Engineer: The target is a pyrroline-5-carboxylate reductase catalytic N-terminal domain-containing protein.

Target sequence: MKITTIGRGTIGGTLARLWTSAGHEVTELGRAGGDASDADVVLLAVPNGAVPDALRAVTGLEGKVVLDATNRLGGDPAPDGYASVAEYVKATTGGPTAKAFNLNFGALFEQAATGERRPQNLWVGDDAARATVEQLTRDMGMEPVYGGPLDRAATQEAFAQMLITITQDGDQGLLFYRFAPPDQL

Starting minibinder: SDKENRKKLRKMYKLLKKLKKLIGDKRGDDVDWLKDIIEDLLDSDDDVTDDQVDNMYWNIAQVMLNNILKNEKKYKKLLKKAKAIYKGKDDD

Modelled complex:
């Protein structure tokens, strides 16, 4: 696929490298923006407060499949009164949209495929984004798990802060997760 | 209050400069975004809300956790500093 990433931090930069290694053509955009007209899919990986500015800085987003890896932390509202950042993104770009990769620590991405079991990447979103989310999740070393339609994005965004809390207060360090049937525990 | 929240954001801005140096330019883009957000909030006539300070703290924590394995000792030290600023217990 032709992938454009928006955001050169740990999330966007690490996924760009992993997807390049999997054989995808990746173009990385930063704060200066650019043109996404040739992209098959766009990854959005900027801080929540930067989402409106980041989308305005990039042309060619109309109708694109967008994977929103951003988080709404600390109770700050989504832009323009939307229930979630992902729903704001969909309203802005008009294409198939998914909330994905926001529940995994970027520091762990490069070791996702090294264990006996692949960690999972919970996602919610439009059915039209499913094939893309599933392929790009597997290509970076994780297993996709569908959590429902896009109107569940607010719940998935809120869950991110719980995972941070578990890391800080639970003495577990950084973690992967799997939703496992009882016979697989 | 607005006055206390602006003081917290100014301290967080200084911490973000240290964080940028630790991460480096290649992966420091999120830090630059967060610094810009603080600059806009401090330049605004609108009050800085508790939610805006809360959001900034958790974004800083997320950036640190995403990079912690590269230098666990230094990131843990910075995270403790950020938490002290957020709770209003920082002496600086």
């Amino acid at each position: 696929m032709k992938i454009t990433t928006i955001g050169r931090g740990t999330i966007g930069g690490t996924l760009a490298r992993l997807w390049t290694s999997a054989g995808h053509e990746v173009t990385e955009l930063g704060r200066a923006g650019g043109d996404a007209s040739d992209a098959d899919v766009v990854l959005l990986a900027v801080p929540n407060g930067a989402v409106p500015d980041a989308l305005r800085a990039v042309t060619g987003l109309e109708g694109k499949v967008v994977l929103d890896a951003t988080n709404r932390l600390g109770g700050d509202p989504a832009p323009d009164g939307y229930a979630s950042v992902a729903e704001y993104v969909k309203a802005t770009t008009g294409g198939p949209t998914a909330k994905a990769f926001n529940l995994n620590f970027g520091a762990l991405f490069e070791q996702a495929a090294t264990g006996e079991r692949r960690p999972q990447n919970l996602w919610v979103g439009d059915d039209a984004a499913r094939a893309t989310v599933e392929q790009l999740t597997r290509d970076m070393g994780m297993e996709p798990v569908y959590g429902g339609p896009l109107d569940r994005a607010a719940t998935q965004e809120a869950f991110a802060q719980m995972l941070i809390t578990i890391t800080q207060d639970g003495d577990q360090g950084l973690l992967f997760y799997r939703f496992a049937p009882p016979d697989q525990l | 209050s607005d006055k206390e929240n602006r003081k917290k954001l100014r301290k967080m801005y200084k911490l973000l400069k240290k964080l940028k140096k630790l991460i480096g330019d290649k992966r420091g883009d999120d830090v630059d975004w967060l610094k810009d957000i603080i600059e806009d909030l401090l330049d605004s006539d609108d009050d800085v809300t508790d939610d805006q300070v809360d959001n900034m703290y958790w974004n800083i924590a997320q950036v640190m956790l995403n990079n912690i394995l590269k230098n666990e000792k230094k990131y843990k030290k910075l995270l403790k500093k950020a938490k002290a600023i957020y709770k209003g217990k920082d002496d600086d």

Analyst: All structures and binding outcomes here are predicted from modeled complexes, not measured.

Engineer: If I change the binder's Asp29 to Glu, Trp33 to Asp, Gln62 to Glu and Asn66 to Asp, does predicted binding go down?

Analyst: Yes, it drops, so the starting design stays. Glu29 and Asp33 gain salt bridges to target Arg8 and Arg31 respectively, but position 33 loses its packing against target Ala54. Positions 62 and 66 keep their contacts. No single edit can be blamed.

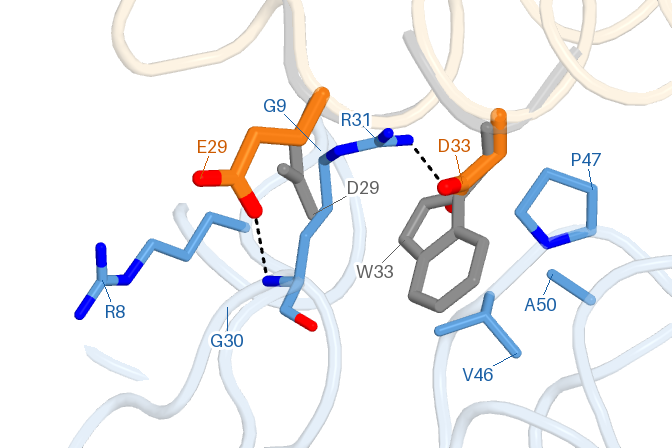
Trp33 to Asp and Asp29 to Glu near target Arg8, Arg31 and Pro47, with old side chains gray, new ones orange and target residues blue. The close-ups each come from a single predicted structure, whose polar contacts are dashed; the description keeps to bonds found in a majority of the models.

Engineer: Could Trp58 to Lys with Ile68 to Met boost predicted affinity?

Analyst: No, it likely reduces binding sharply. Trp58 lies against target Leu73, Gly74, Gln161 and Ile164, whereas lysine keeps only Leu73. Position 68 leaves target Leu174, and binder Gln62 loses its hydrogen bond to target Asn71. Lost hydrophobic packing is a plausible cause.

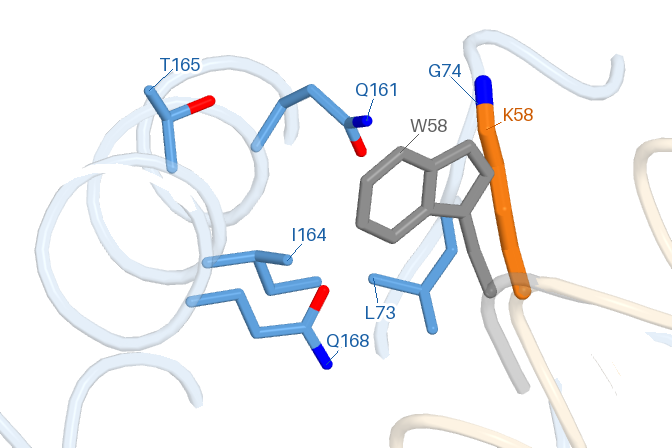
Trp58 to Lys beside target Leu73, Gly74, Gln161 and Ile164.

Engineer: Is the mutant with Asn55 to Ser and Ala61 to Gln predicted to bind more strongly?

Analyst: Yes, it is predicted stronger and becomes the best design so far, carrying both edits forward. Asn55 only rests against target Asp76, while serine adds hydrogen bonds to the backbone of target Leu73, Gly75 and Asp76. Binder Asp51 and Asp54 also engage that loop. Gln61 merely grazes the target, so the small serine is the likelier contributor, though it isn't tested alone.

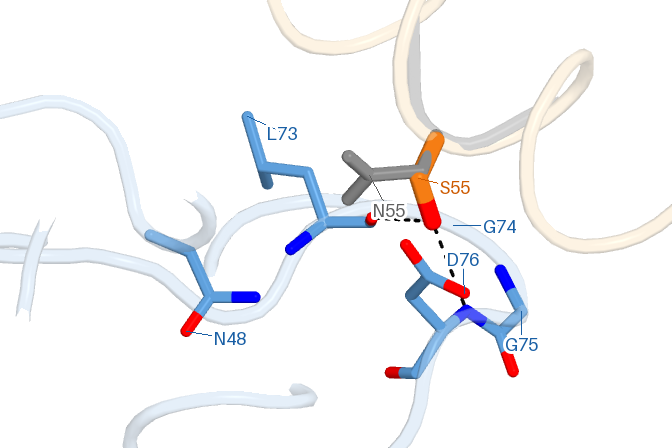
Asn55 to Ser beside target Leu73, Gly75 and Asp76.

Engineer: So if I introduce Asp29 to Gln and Gln62 to Met, does modeled binding go down?

Analyst: No, it holds about steady, and neither edit is kept. Position 29 shifts its backbone hydrogen bond from target Arg8 to Arg31. Met62 trades the hydrogen bond to target Asn71 for packing against target Phe105 and Ile164, changes that may offset each other.

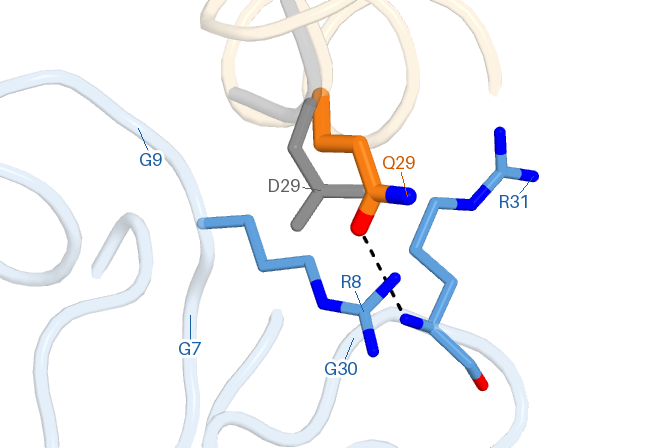
Asp29 to Gln near target Arg8 and Arg31.

Engineer: Could Asp32 to Glu, Trp33 to Asp, Gln62 to Glu and Lys70 to Glu boost predicted affinity?

Analyst: Yes, they likely boost binding, and all four join the best design so far. Asp33 gains a salt bridge to target Arg31 as position 32 loses one. Glu62 still bonds to target Asn71, and position 70 has no lasting contact either way. Asp33 and Glu62 also appear in the weaker first mutant, so their effect may depend on the accompanying edits.

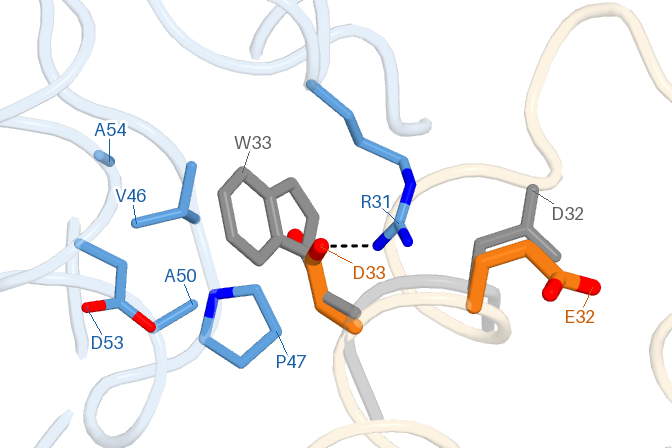
Trp33 to Asp and Asp32 to Glu near target Arg31, Pro47 and Ala50.

Engineer: Is the mutant with Ile37 to Lys and Ser55 to Thr predicted to be stronger?

Analyst: No, it is predicted far weaker, with no reliable placement on the target. Lysine puts a charge where Ile37 touches target Gly49, and threonine adds a methyl where Ser55 meets the target's backbone. Either could spoil a close fit.

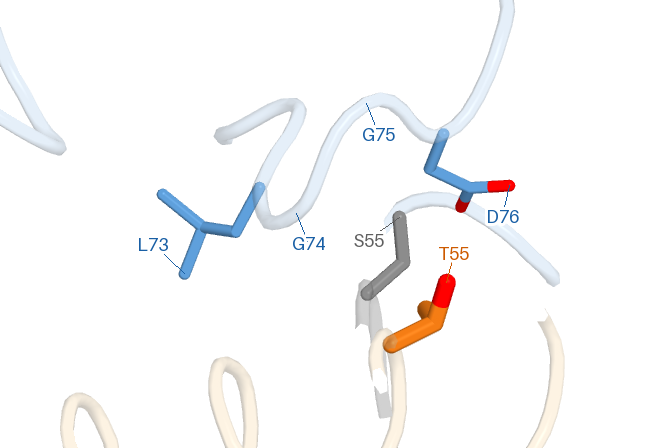
Ser55 to Thr with target Leu73 through Asp76.

Engineer: If I introduce Ser55 to Asp, Asn59 to Asp, Glu62 to Asn and Asn66 to Asp, does predicted binding fall?

Analyst: Yes, steeply, and the complex is too uncertain to read new contacts. Binder Ser55, Glu62 and Asn66 all make hydrogen bonds beforehand. Aspartate's side chain normally cannot donate one, and the shorter Asn62 might not reach target Asn71.

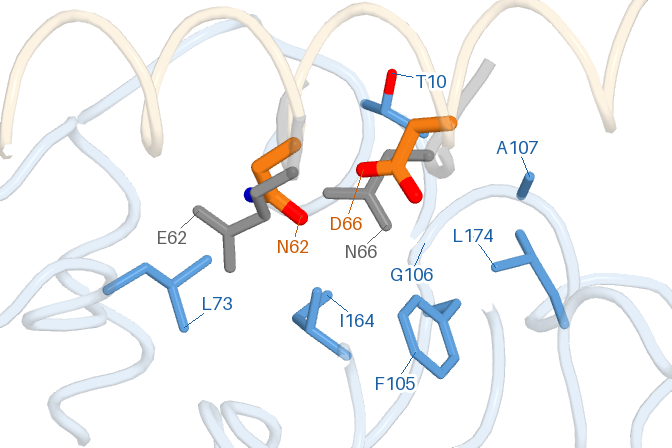
Asn66 to Asp and Glu62 to Asn with target Thr10, Leu73 and Gly106.

Engineer: Could Arg27 to Tyr, Ser55 to Asp, Asn66 to Asp and Glu70 to Lys raise modeled affinity?

Analyst: No, they likely reduce it greatly, leaving no trustworthy binding position. This mutant shares Asp55 and Asp66 with the previous one, which suggests that negative charge suits at least one of those backbone-facing sites poorly.

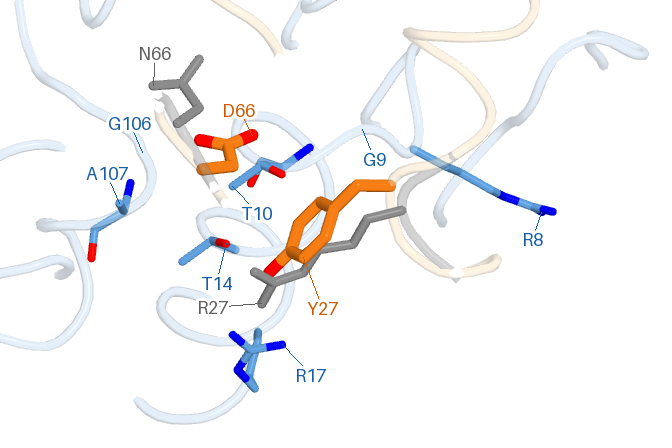
Asn66 to Asp and Arg27 to Tyr, overlaid on the earlier design's pose, with target Thr10, Arg17 and Gly106.

Engineer: Do Leu34 to Ile, Ile37 to Lys, Asp51 to Met and Asn66 to Gln make a stronger predicted binder?

Analyst: No, a much weaker one, whose modeled placement is unreliable. The original residues touch target Pro47, Gly49, Gly75 and Thr10 respectively. Lys37 again accompanies a large loss, but the longer Gln66 could also disrupt the hydrogen bond to target Gly106.

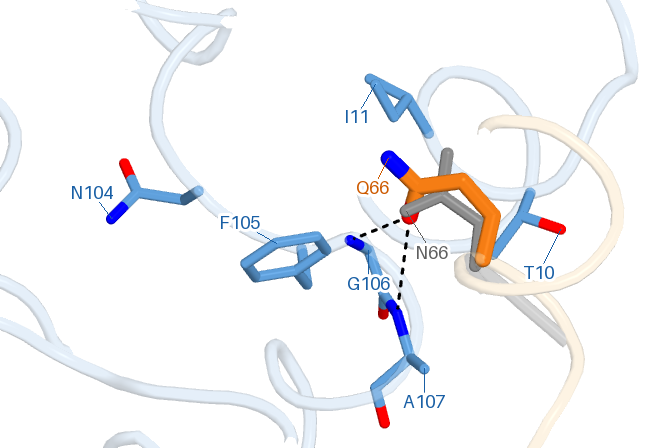
Asn66 to Gln with target Thr10, Gly106 and Ala107.

Engineer: With Leu41 to Lys and Leu78 to Ile, does predicted binding go down?

Analyst: Yes, it drops sharply. Neither position steadily touches the target before or after, so direct contacts don't explain it. Binder Asp40 comes near the like-charged target Asp53, and the edits may disturb the binder's own helix packing.

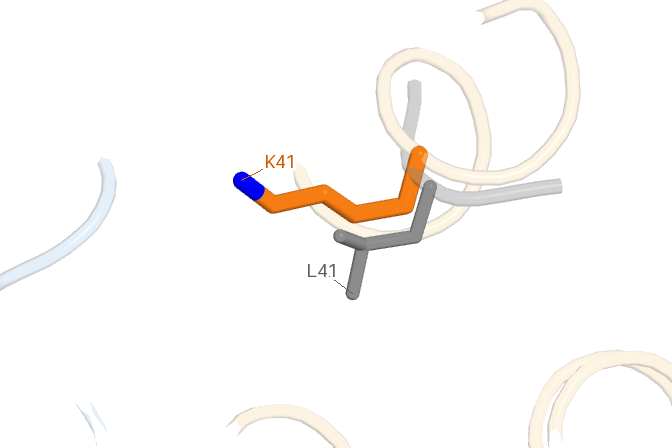
Leu41 to Lys, with no target residue close enough to draw.

Engineer: Could Asp30 to Ser, Glu32 to Asp, Asp36 to Asn and Ile68 to Arg boost predicted affinity?

Analyst: No, they likely reduce binding. Asp32 regains a salt bridge to target Arg31, but binder positions 33 and 36 lose theirs. Ser30 only brushes target Pro47, while Arg68 still lies against target Leu174. A weakened acidic cluster around target Arg31 is one reasonable explanation.

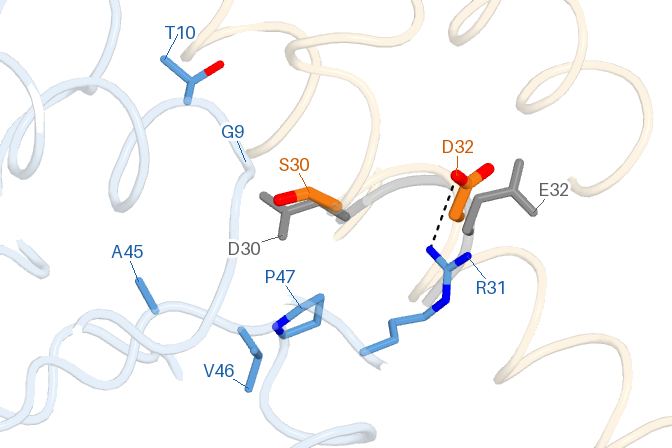
Asp30 to Ser and Glu32 to Asp near target Arg31 and Pro47.

Engineer: Is the mutant with Arg27 to Val, Asp30 to Phe, Leu65 to Met and Asn66 to Val predicted to be stronger?

Analyst: No, it is predicted far weaker and cannot be placed confidently. Leu65 originally nestles among target Phe105, Ile164, Gln168 and Leu174, where methionine may fit differently. Valine lacks the amide with which Asn66 bonds to target Gly106, and Phe30 adds bulk near target Pro47. These possible causes can't be separated.

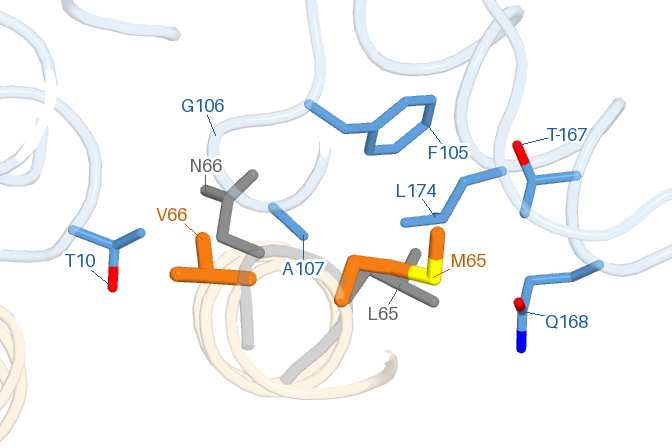
Leu65 to Met and Asn66 to Val, overlaid on the earlier design's pose, with target Phe105, Gly106 and Leu174.

Engineer: So if I introduce Lys26 to Glu and Tyr75 to Gly, does modeled binding go down?

Analyst: Yes, by a lot. Position 26 hardly reaches the target either way, and binder position 75 makes no lasting contact. Binder Asp30 shifts from target Pro47 to Gly9 and Thr10. The contacts explain little, though replacing a large ring with flexible glycine could destabilize the binder's fourth helix.

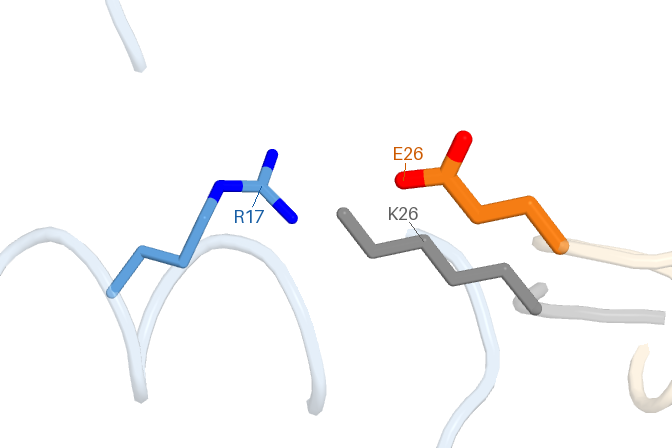
Lys26 to Glu near target Arg17.

Engineer: Could Arg27 to Asp with Asp54 to Asn improve predicted affinity?

Analyst: No, it likely cuts binding sharply, despite removing a positive charge near target Arg17. Position 54 moves its hydrogen bond from target Gly75 to Gly74, and binder Asp51 loses its contact. Binder Ser55 gives up its bonds to the backbone of target Gly75 and Asp76, though it gains one to the Asp76 side chain. That rearrangement may outweigh any relief of repulsion.

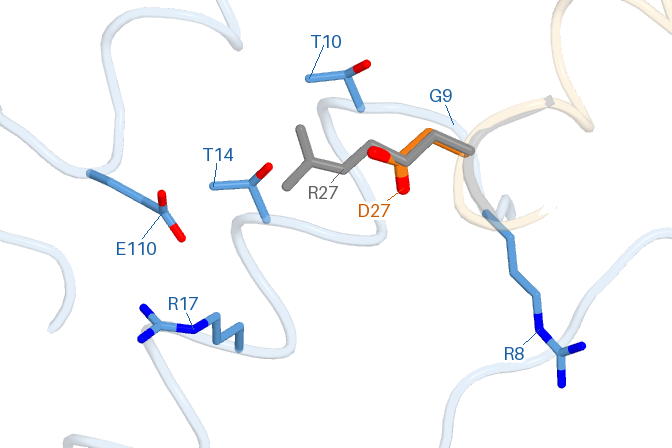
Arg27 to Asp near target Gly9, Thr10 and Arg17.

Engineer: Is the mutant with Arg27 to Tyr and Gln61 to Ala a stronger predicted binder?

Analyst: No, it is predicted weaker. Tyr27 gains hydrogen bonds to target Thr14 and Arg17, and position 61 stays marginal. However, binder Asp30 and Asp33 lose packing against target Pro47 and Ala50 respectively, and Ser55 loses its bond to target Gly75. The local gain may cost fit elsewhere.

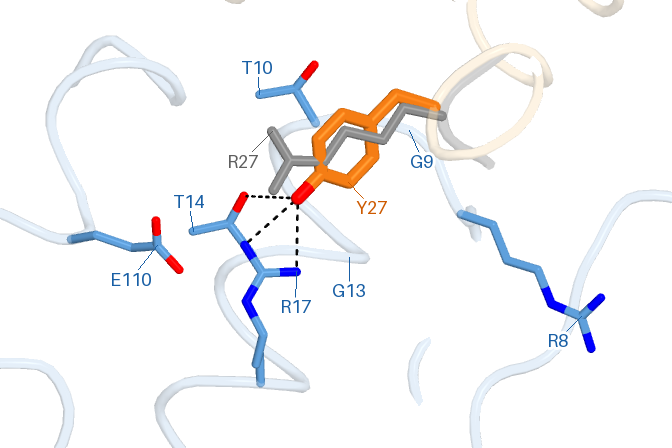
Arg27 to Tyr near target Gly13, Thr14 and Arg17.

Engineer: Which design is best overall?

Analyst: The one carrying Asp32 to Glu, Trp33 to Asp, Asn55 to Ser, Ala61 to Gln, Gln62 to Glu and Lys70 to Glu. It is predicted to bind far better than the start, with a confidently modeled interface.

Final sequence: SDKENRKKLRKMYKLLKKLKKLIGDKRGDDVEDLKDIIEDLLDSDDDVTDDQVDSMYWNIQEVMLNNILENEKKYKKLLKKAKAIYKGKDDD

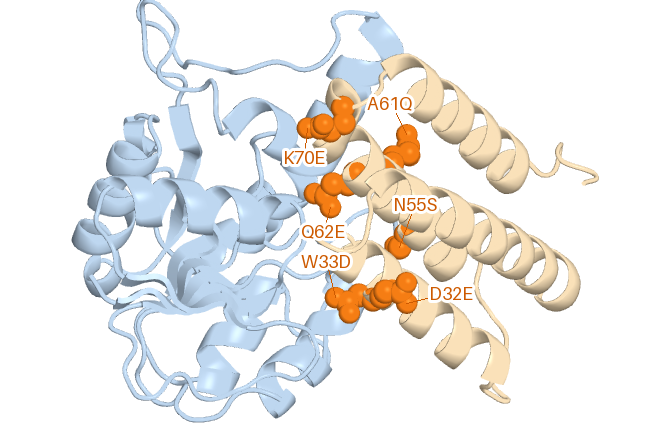
The final complex, with the target pale blue, the binder pale orange and side chains that differ from the start as orange spheres.

Engineer: What does this target want from a binder?

Analyst: The predictions favor acidic side chains at binder positions 33 and 36, facing target Arg31, with nonpolar Leu34 and Ile37 against target Pro47 and Gly49. On the binder's third helix, they favor small Ser55 against the target's Leu73 to Asp76 backbone, supported by Asp54, and neutral Asn66 beside target Gly106 and Ala107. Binder Trp58, Leu65, Ile68 and Leu69 supply hydrophobic packing, while position 62 appears to accept either a hydrogen-bonding side chain or methionine.

Because every mutant combines edits, the warnings are tentative. The predictions disfavor lysine at binder positions 37 or 58, threonine or aspartate at 55, replacing Asn66, and thinning the acidic cluster. They also favor leaving binder Leu41, Tyr75 and Leu78 alone, since residues outside the interface may hold its helices in place.